Client: The target is an acyl carrier protein from Bacteroidota, with this sequence: MKEELLYKIAEILEEDEITIEDELNGFDEWDSLTGLSIIALVDSEYNKTLSNEQIKQFVTVGDLVAFILE

The starting antibody Fv, numbered sequentially along its heavy chain (HC) and light chain (LC), is: VH: EVQLVQSGAEVKKPGESLKISCKGSGYSLSVSTIGWVRQMPGEGLEWLGIIDFYDSDTKYSPSFQGQVTISVDKSINTAYLHWSSLKASDTAMYFCARVREINRRGRLIPISLDPWGQGTLVTVSS VL: EIQMTQSPSTLSASVGDRVTITCRASQSNELGLAWYQQKPGKAPKLLIYKATILHSGVPSRFSASGSGTEFTLTISGLQPDDFATYYCQQFESYPAAFGQGTKVEIK

Here is the predicted structure of the unmutated complex.
Amino acid sequence: MKEELLYKIAEILEEDEITIEDELNGFDEWDSLTGLSIIALVDSEYNKTLSNEQIKQFVTVGDLVAFILE
Amino acid sequence: EVQLVQSGAEVKKPGESLKISCKGSGYSLSVSTIGWVRQMPGEGLEWLGIIDFYDSDTKYSPSFQGQVTISVDKSINTAYLHWSSLKASDTAMYFCARVREINRRGRLIPISLDPWGQGTLVTVSS
Amino acid sequence: EIQMTQSPSTLSASVGDRVTITCRASQSNELGLAWYQQKPGKAPKLLIYKATILHSGVPSRFSASGSGTEFTLTISGLQPDDFATYYCQQFESYPAAFGQGTKVEIK
């Protein structure tokens, strides 16, 4: 669950390694396009709705993971 | 910024129970892993065990298996270390720390302890 | 279980000295070695993780090297704030063992 989700987030961010403590704004690939990819992931694989407004409120990878796995 | 705030110093007698706490501040621990470390007076650091807040999966150092219980209460962002019956040899400083983990190729690998709580001194004497 | 042996146990040095602390693992360790600084009555502070990476906010006079079974922490130009006890910790296998510590004292 947590491991698999982090792997998928890392793939979207084009990163080999991430931690839950990493700040999202610290990734070169963190932008509106990757945000849309996260929204699609959450809807299709976790059956949750994530808005653009919500995704902008997340600071860290951990914030995102906590929402998804809640 | 993330801080771990531990409960205050304790003075207890052998045979008494005790539960000490480690509360996250400025960060949700809901998907974090927390470790406990013991330091006996004048000695080095010893690993006690870890707990994953998300699923409560708990692993103990073999030396401490069955001697303490590690638990969490997600609703108040808090981890616990619990003795049902204290011994004089439990006298020590106890630290909690967040276990930093890196996801590499779908595996979580621990890489460091950061941040650390300020410590809880437990004194057990007759 | 992987055992970690630190040397020296105690080191006397003066401000401005270059000091080196060695940590040896009983088995190869690639990813999970960390170094900590601890002052009396305080919690440890992270200095180095993944064997060589300086933690944010740690002064550049601290550096670390090593791989496999032998690892070093170096302080170039020792400062008064650096007199403390230093620990290594491996994460290659559970339990994540600490070295026994190296106390750096004023000469």

Consultant: All the structures and outcomes here are computed predictions about the binding interface, not measurements.

Client: What happens with HC N103I together with LC I53T?

Consultant: This mutant ties with the starting design in silico, so the start remains the current lead. In CDR-H3, HC N103 lies against target L6 and hydrogen-bonds to the backbone of target E3. Isoleucine gives up that bond for packing against target E3, Y7 and I18, perhaps an even trade. The main-chain hydrogen bond to target I18 survives. LC 53 makes no lasting contact with either side chain.

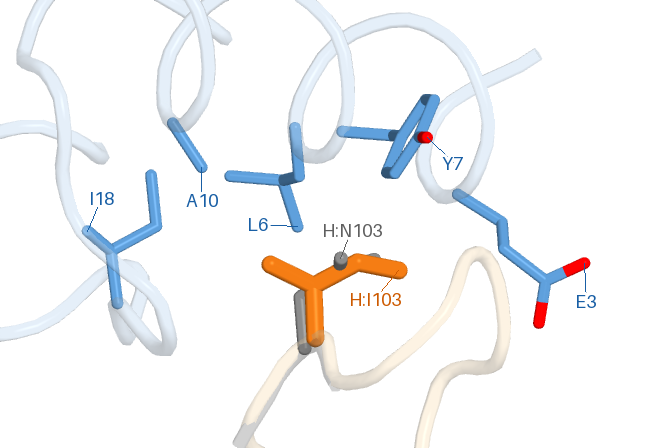
HC N103I near target E3, L6, Y7, A10 and I18, with the old side chain gray, the new one orange and the target blue. Only one of the repeated predictions is pictured each time, with dashes for its possible hydrogen bonds; the text follows the consensus of the predictions, so the two can differ.

Client: How about HC S28F/I102V?

Consultant: It outperforms the start in silico and becomes the current lead. HC S28, in CDR-H1, has no stable contact, whereas phenylalanine reaches target I20 and G62. The smaller HC V102 keeps the packing against target E17 and T19. Elsewhere, HC Y54 picks up target M1, and HC R105 forms a main-chain hydrogen bond with target D16. The added aromatic surface is a plausible cause, but neither mutation is tested alone.

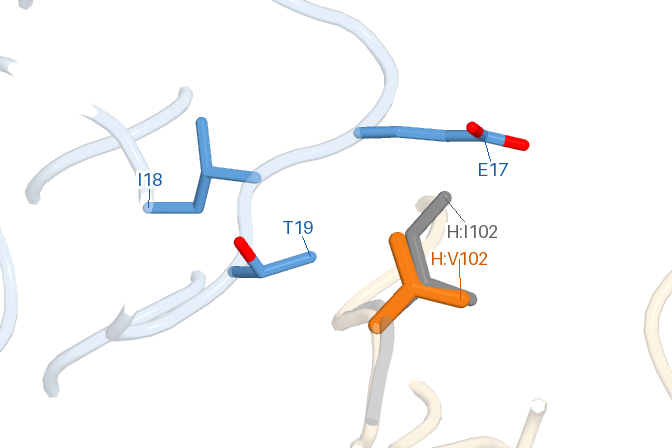
HC I102V beside target E17, I18 and T19.

Client: And HC V31F/R100Y?

Consultant: That pair underperforms the current lead by a wide margin in silico. HC V31 rests against target V65 and hydrogen-bonds through its backbone to target K2, while HC R100 only grazes target E21. The mutant cannot be placed on the target reliably, so there are no new contacts to read. A ring may be too bulky at HC 31, though the tyrosine could also be responsible.

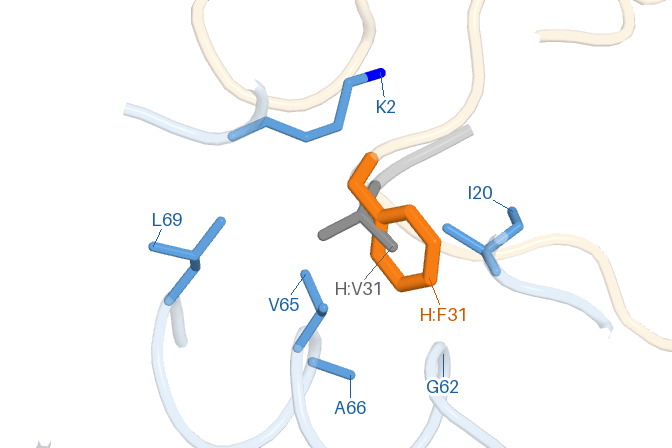
HC V31F with target K2, I20, G62, V65, A66 and L69.

Client: What does HC R104F do?

Consultant: In silico it comes out level, and the current lead stays. HC R104 lies along target E17 and forms a salt bridge with it. Phenylalanine loses the charge pairing but covers both target D16 and E17, while HC Y54 lets go of target M1. The salt bridge seems replaceable, possibly because the ring's packing compensates.

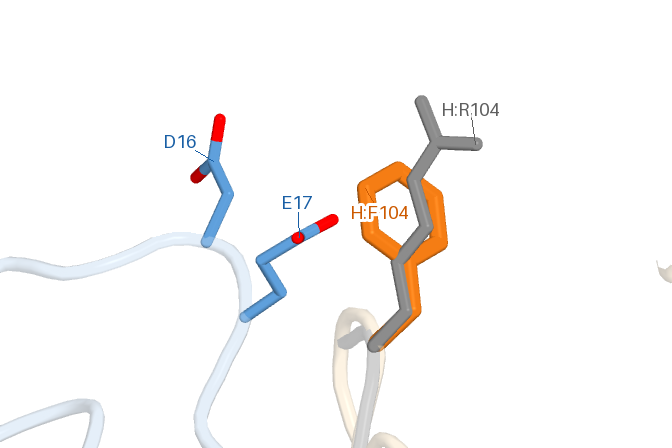
HC R104F next to target D16 and E17.

Client: And HC R104D, at the same position?

Consultant: Aspartate underperforms the current lead in silico. It still touches target E17, but puts a negative charge beside it where there was a salt bridge. HC R105 loses its hydrogen bond and salt bridge to target D16, and HC Y54 loses target M1, although HC N103 gains target Y7. Since neutral phenylalanine is tolerated, repulsion from this acidic loop is the likely problem.

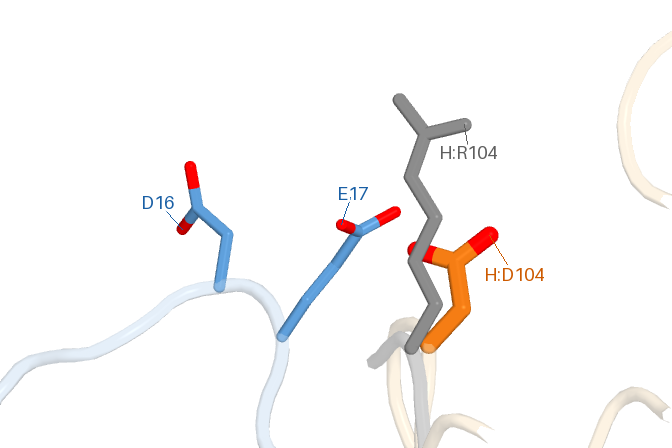
HC R104D next to target D16 and E17.

Client: What about HC N103G?

Consultant: The mutant matches the current lead in silico and is not kept. Without a side chain, HC 103 loses its hydrogen bond to target E3 and its contact with target L6, and HC R105 loses its bonds to target D16. The main-chain bond to target I18 remains, as it needs no side chain. I infer that asparagine adds little here overall.

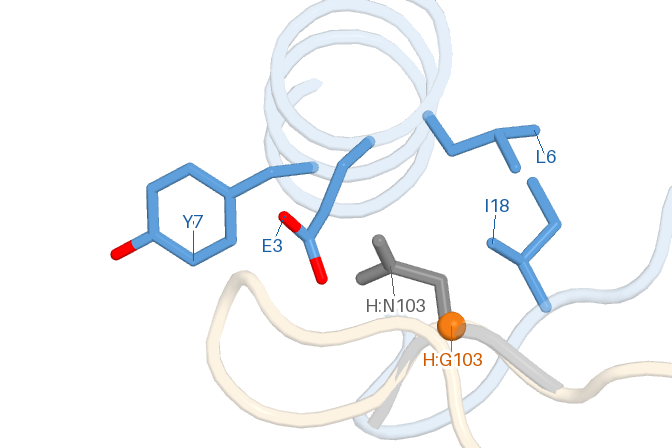
HC N103G among target E3, L6, Y7 and I18.

Client: How does HC Y27R/V31I fare?

Consultant: It outperforms the current lead in silico and takes its place. HC Y27 merely rests against target D63, whereas arginine forms a salt bridge with it. HC I31 keeps the backbone bond to target K2 and extends its packing from target V65 to I20, G62 and A66. HC F28 also gains target T60. Both the charge match and the fuller hydrophobic fit could help, and their shares cannot be separated.

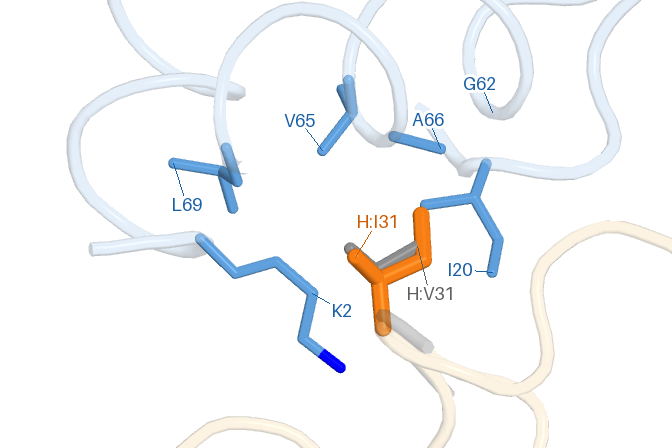
HC V31I with target K2, I20, G62, V65, A66 and L69.

Client: What if we restore the starting residues with HC F28S/I31V?

Consultant: The double reversion underperforms in silico, so HC F28 and I31 stay. Serine gives up the ring's whole footprint on target I20, T60, G62 and D63. Valine keeps target K2, I20, V65 and A66 but no longer reaches G62. HC T33 also loses a hydrogen bond to target K2, and HC R105 its salt bridge to target D16. This suggests that covering the patch around target G62 matters, without showing which position matters more.

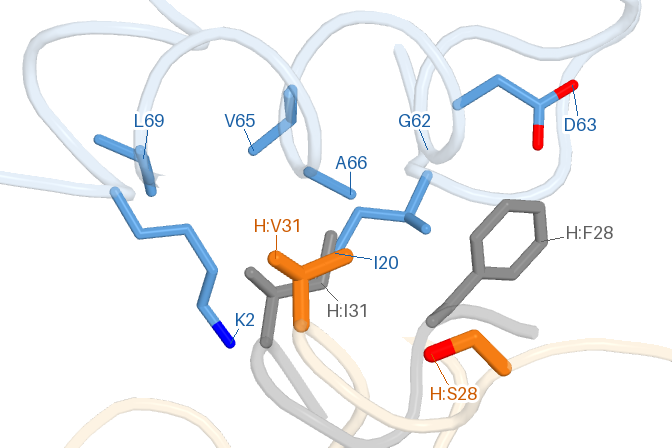
HC F28S/I31V with target K2, I20, G62, D63, V65, A66 and L69.

Client: What comes of HC N103L?

Consultant: Leucine outperforms the current lead in silico, and this mutant is carried forward. It trades asparagine's hydrogen bond to target E3 for packing against target E3, L6, Y7 and I18, keeping the main-chain bond to I18. HC L108 gains target K2, while HC R105 loses its bonds to target D16. A nonpolar side chain plausibly suits this largely hydrophobic site. Yet isoleucine touches the same residues and only ties, in an earlier background and with an LC mutation, so the contacts alone do not explain leucine's advantage.

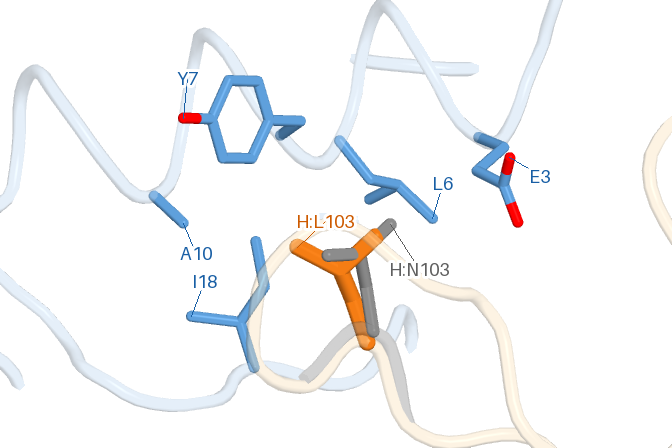
HC N103L among target E3, L6, Y7, A10 and I18.

Client: And HC F28Y/R100K?

Consultant: There is no real difference in silico, and the current lead holds. Tyrosine covers target I20, T60, G62 and D63 just as phenylalanine does, and its hydroxyl adds a hydrogen bond to T60. Lysine at HC 100, like arginine, only brushes target E21. Either ring appears to serve at HC 28, with no evident gain from the extra bond.

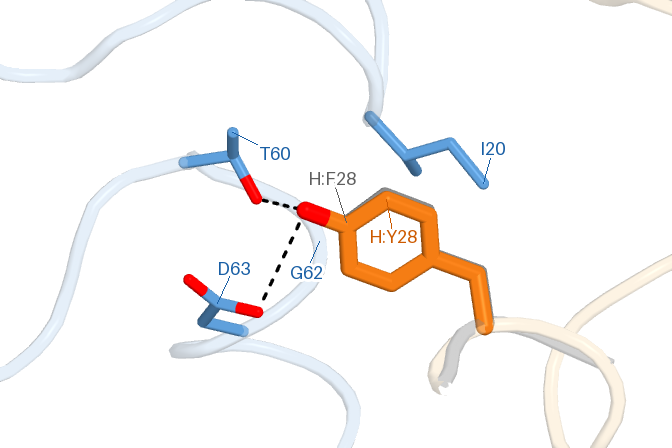
HC F28Y against target I20, T60, G62 and D63.

Client: What about HC E101Q/L103Y?

Consultant: In silico, this one underperforms the current lead heavily. HC E101 forms a salt bridge with target K2, but neutral glutamine only skims target K2 and T19. Tyrosine at HC 103 keeps target L6, Y7 and I18, gaining A10 and losing E3. The lost charge pair, an oversized ring or both may be to blame.

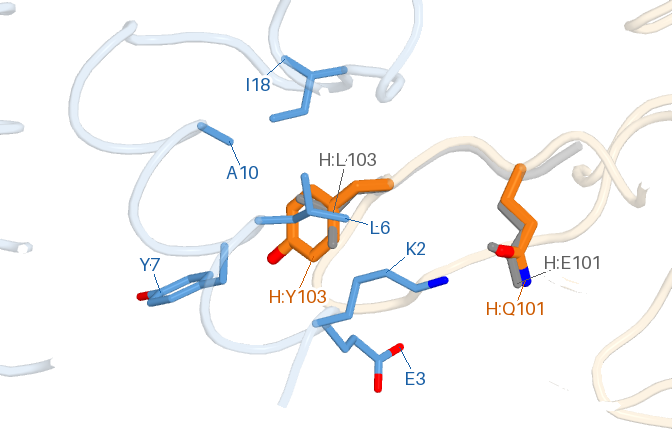
HC E101Q/L103Y with target K2, E3, L6, Y7, A10 and I18.

Client: How does HC V102N/G106R compare?

Consultant: It underperforms by a large margin in silico. Asparagine keeps valine's contacts with target E17 and T19 and adds a hydrogen bond to E17. HC G106 hardly meets target E3 and Y7, whereas arginine lies against Y7 and hydrogen-bonds to it. These added contacts do not explain the drop. Burying a polar group may be costly, or CDR-H3 may need glycine's flexibility to hold its shape.

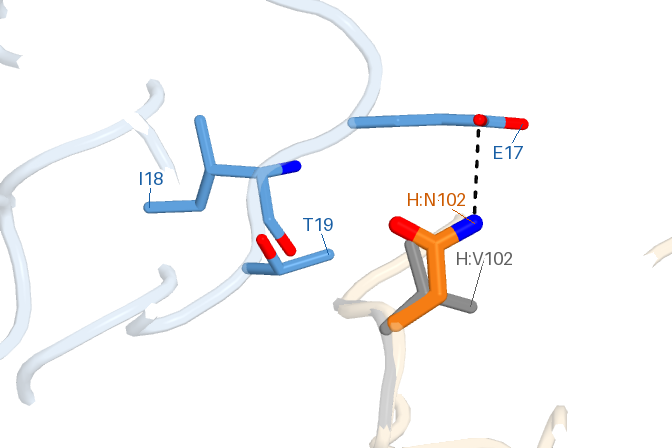
HC V102N beside target E17, I18 and T19.

Client: And HC Y54K/L103V?

Consultant: This mutant badly underperforms the current lead in silico. In CDR-H2, HC Y54 spans target M1 and L69. Lysine keeps L69 and hydrogen-bonds to its backbone, but loses M1. The shorter HC V103 retains target L6, Y7 and the main-chain bond to I18, yet stops packing against E3 and I18. HC L108 also loses target K2. Thinner packing may be the cause, but glycine is tolerated in place of HC N103, so valine's small size cannot simply take the blame.

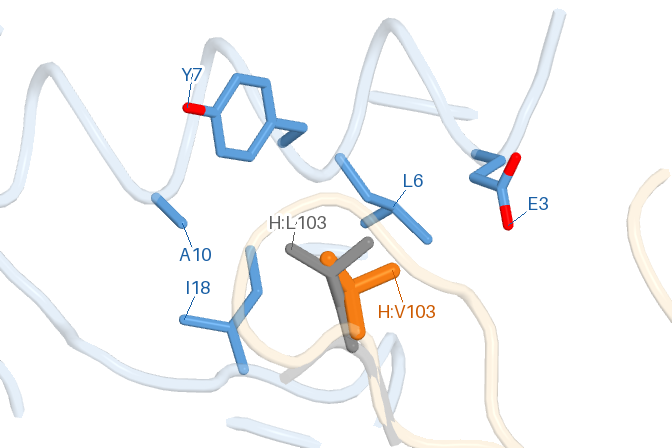
HC L103V among target E3, L6, Y7, A10 and I18.

Client: What does HC D55N change?

Consultant: It is on a par with the current lead in silico and is not adopted. HC D55 has no persistent target contact, and asparagine only just reaches target M1. The salt bridge from HC R104 to target E17 disappears, which fits the earlier hint that it is dispensable.

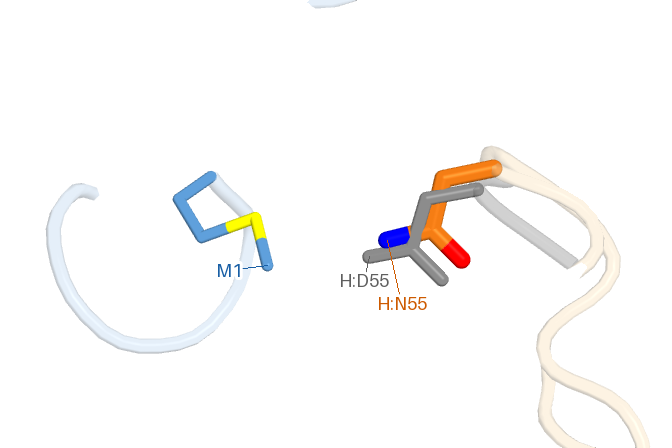
HC D55N near target M1.

Client: And LC H55Q?

Consultant: The result in silico is again a tie, leaving the current lead in place. Neither histidine nor glutamine at this CDR-L2 position makes lasting contact with the target, which probably explains the indifference.

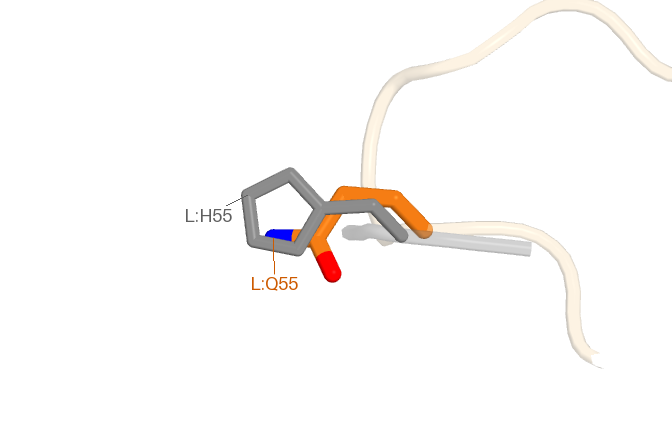
LC H55Q, with no target residue close enough to draw.

Client: What about HC T33W?

Consultant: Tryptophan neither outperforms nor underperforms in silico, so threonine stays. Both make only glancing contact with target K2. There seems to be room for a large ring here, but little for it to engage.

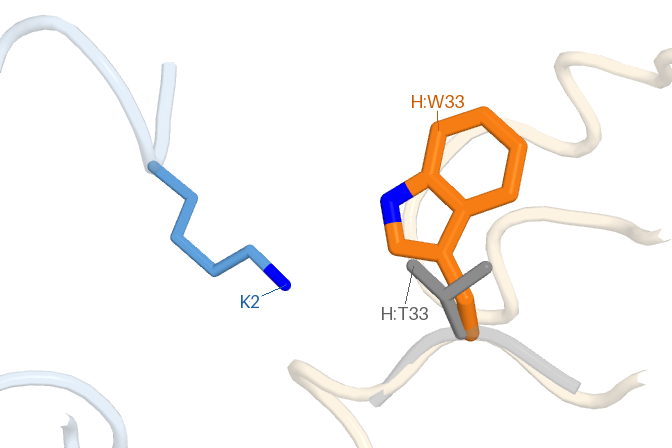
HC T33W near target K2.

Client: And HC S30R?

Consultant: It draws even with the current lead in silico and is left out. Like serine, arginine forms no stable contact with the target. A positive charge apparently gains nothing without a partner in reach, even against an acidic protein.

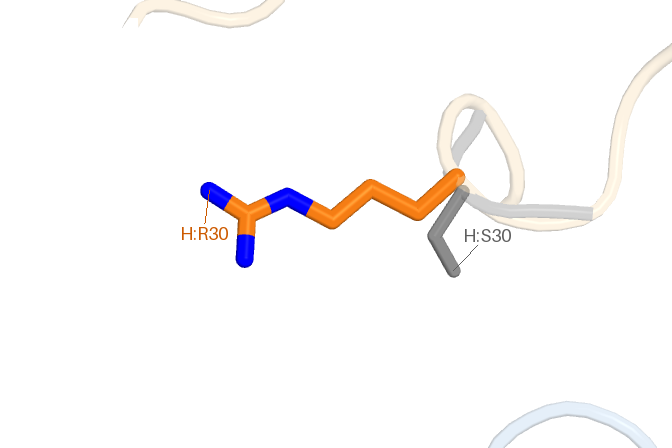
HC S30R, with no target residue close enough to draw.

Client: Which design is best overall?

Consultant: The one carrying HC Y27R/S28F/V31I/I102V/N103L, with the LC unchanged. It far outperforms the start in silico, though its predicted interface is only moderately confident. Its sequence is: VH: EVQLVQSGAEVKKPGESLKISCKGSGRFLSISTIGWVRQMPGEGLEWLGIIDFYDSDTKYSPSFQGQVTISVDKSINTAYLHWSSLKASDTAMYFCARVREVLRRGRLIPISLDPWGQGTLVTVSS VL: EIQMTQSPSTLSASVGDRVTITCRASQSNELGLAWYQQKPGKAPKLLIYKATILHSGVPSRFSASGSGTEFTLTISGLQPDDFATYYCQQFESYPAAFGQGTKVEIK

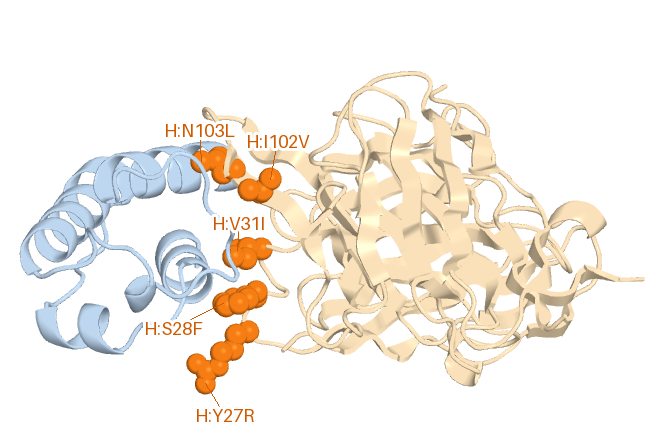
The final complex, with the target pale blue, the binder pale orange and side chains that differ from the start as orange spheres.

Client: So what does this target want from a binder?

Consultant: The predictions favor well-fitted hydrophobic side chains on two patches. Around target I20, G62 and V65, that means an aromatic ring at HC 28 and isoleucine at HC 31. At target L6, Y7 and I18, it means leucine at HC 103, the only mutation that improves the design on its own, with its main chain bonded to I18. Nearby, HC Y54 covers target M1 and L69, HC V102 covers target E17 and T19, and HC L108 covers target K2, E3 and L6.

Complementary charges complete the modelled interface. HC D52 and E101 pair with target K2, HC R98 with target E21, HC R107 with target E3, and HC R104 and LC K50 with target E17, although phenylalanine also serves at HC 104. HC R27 is retained, but its salt bridge to target D63 is not among the final model's main contacts.

The clearest thing to avoid is a negative charge at HC 104. Paired mutations also argue, less directly, against rings at HC 31, 100 or 103, valine at HC 103, asparagine at HC 102, and replacing HC Y54, E101 or G106. Extra hydrogen bonds do not reliably help, and mutations at positions with little or no target contact leave the prediction about where it was.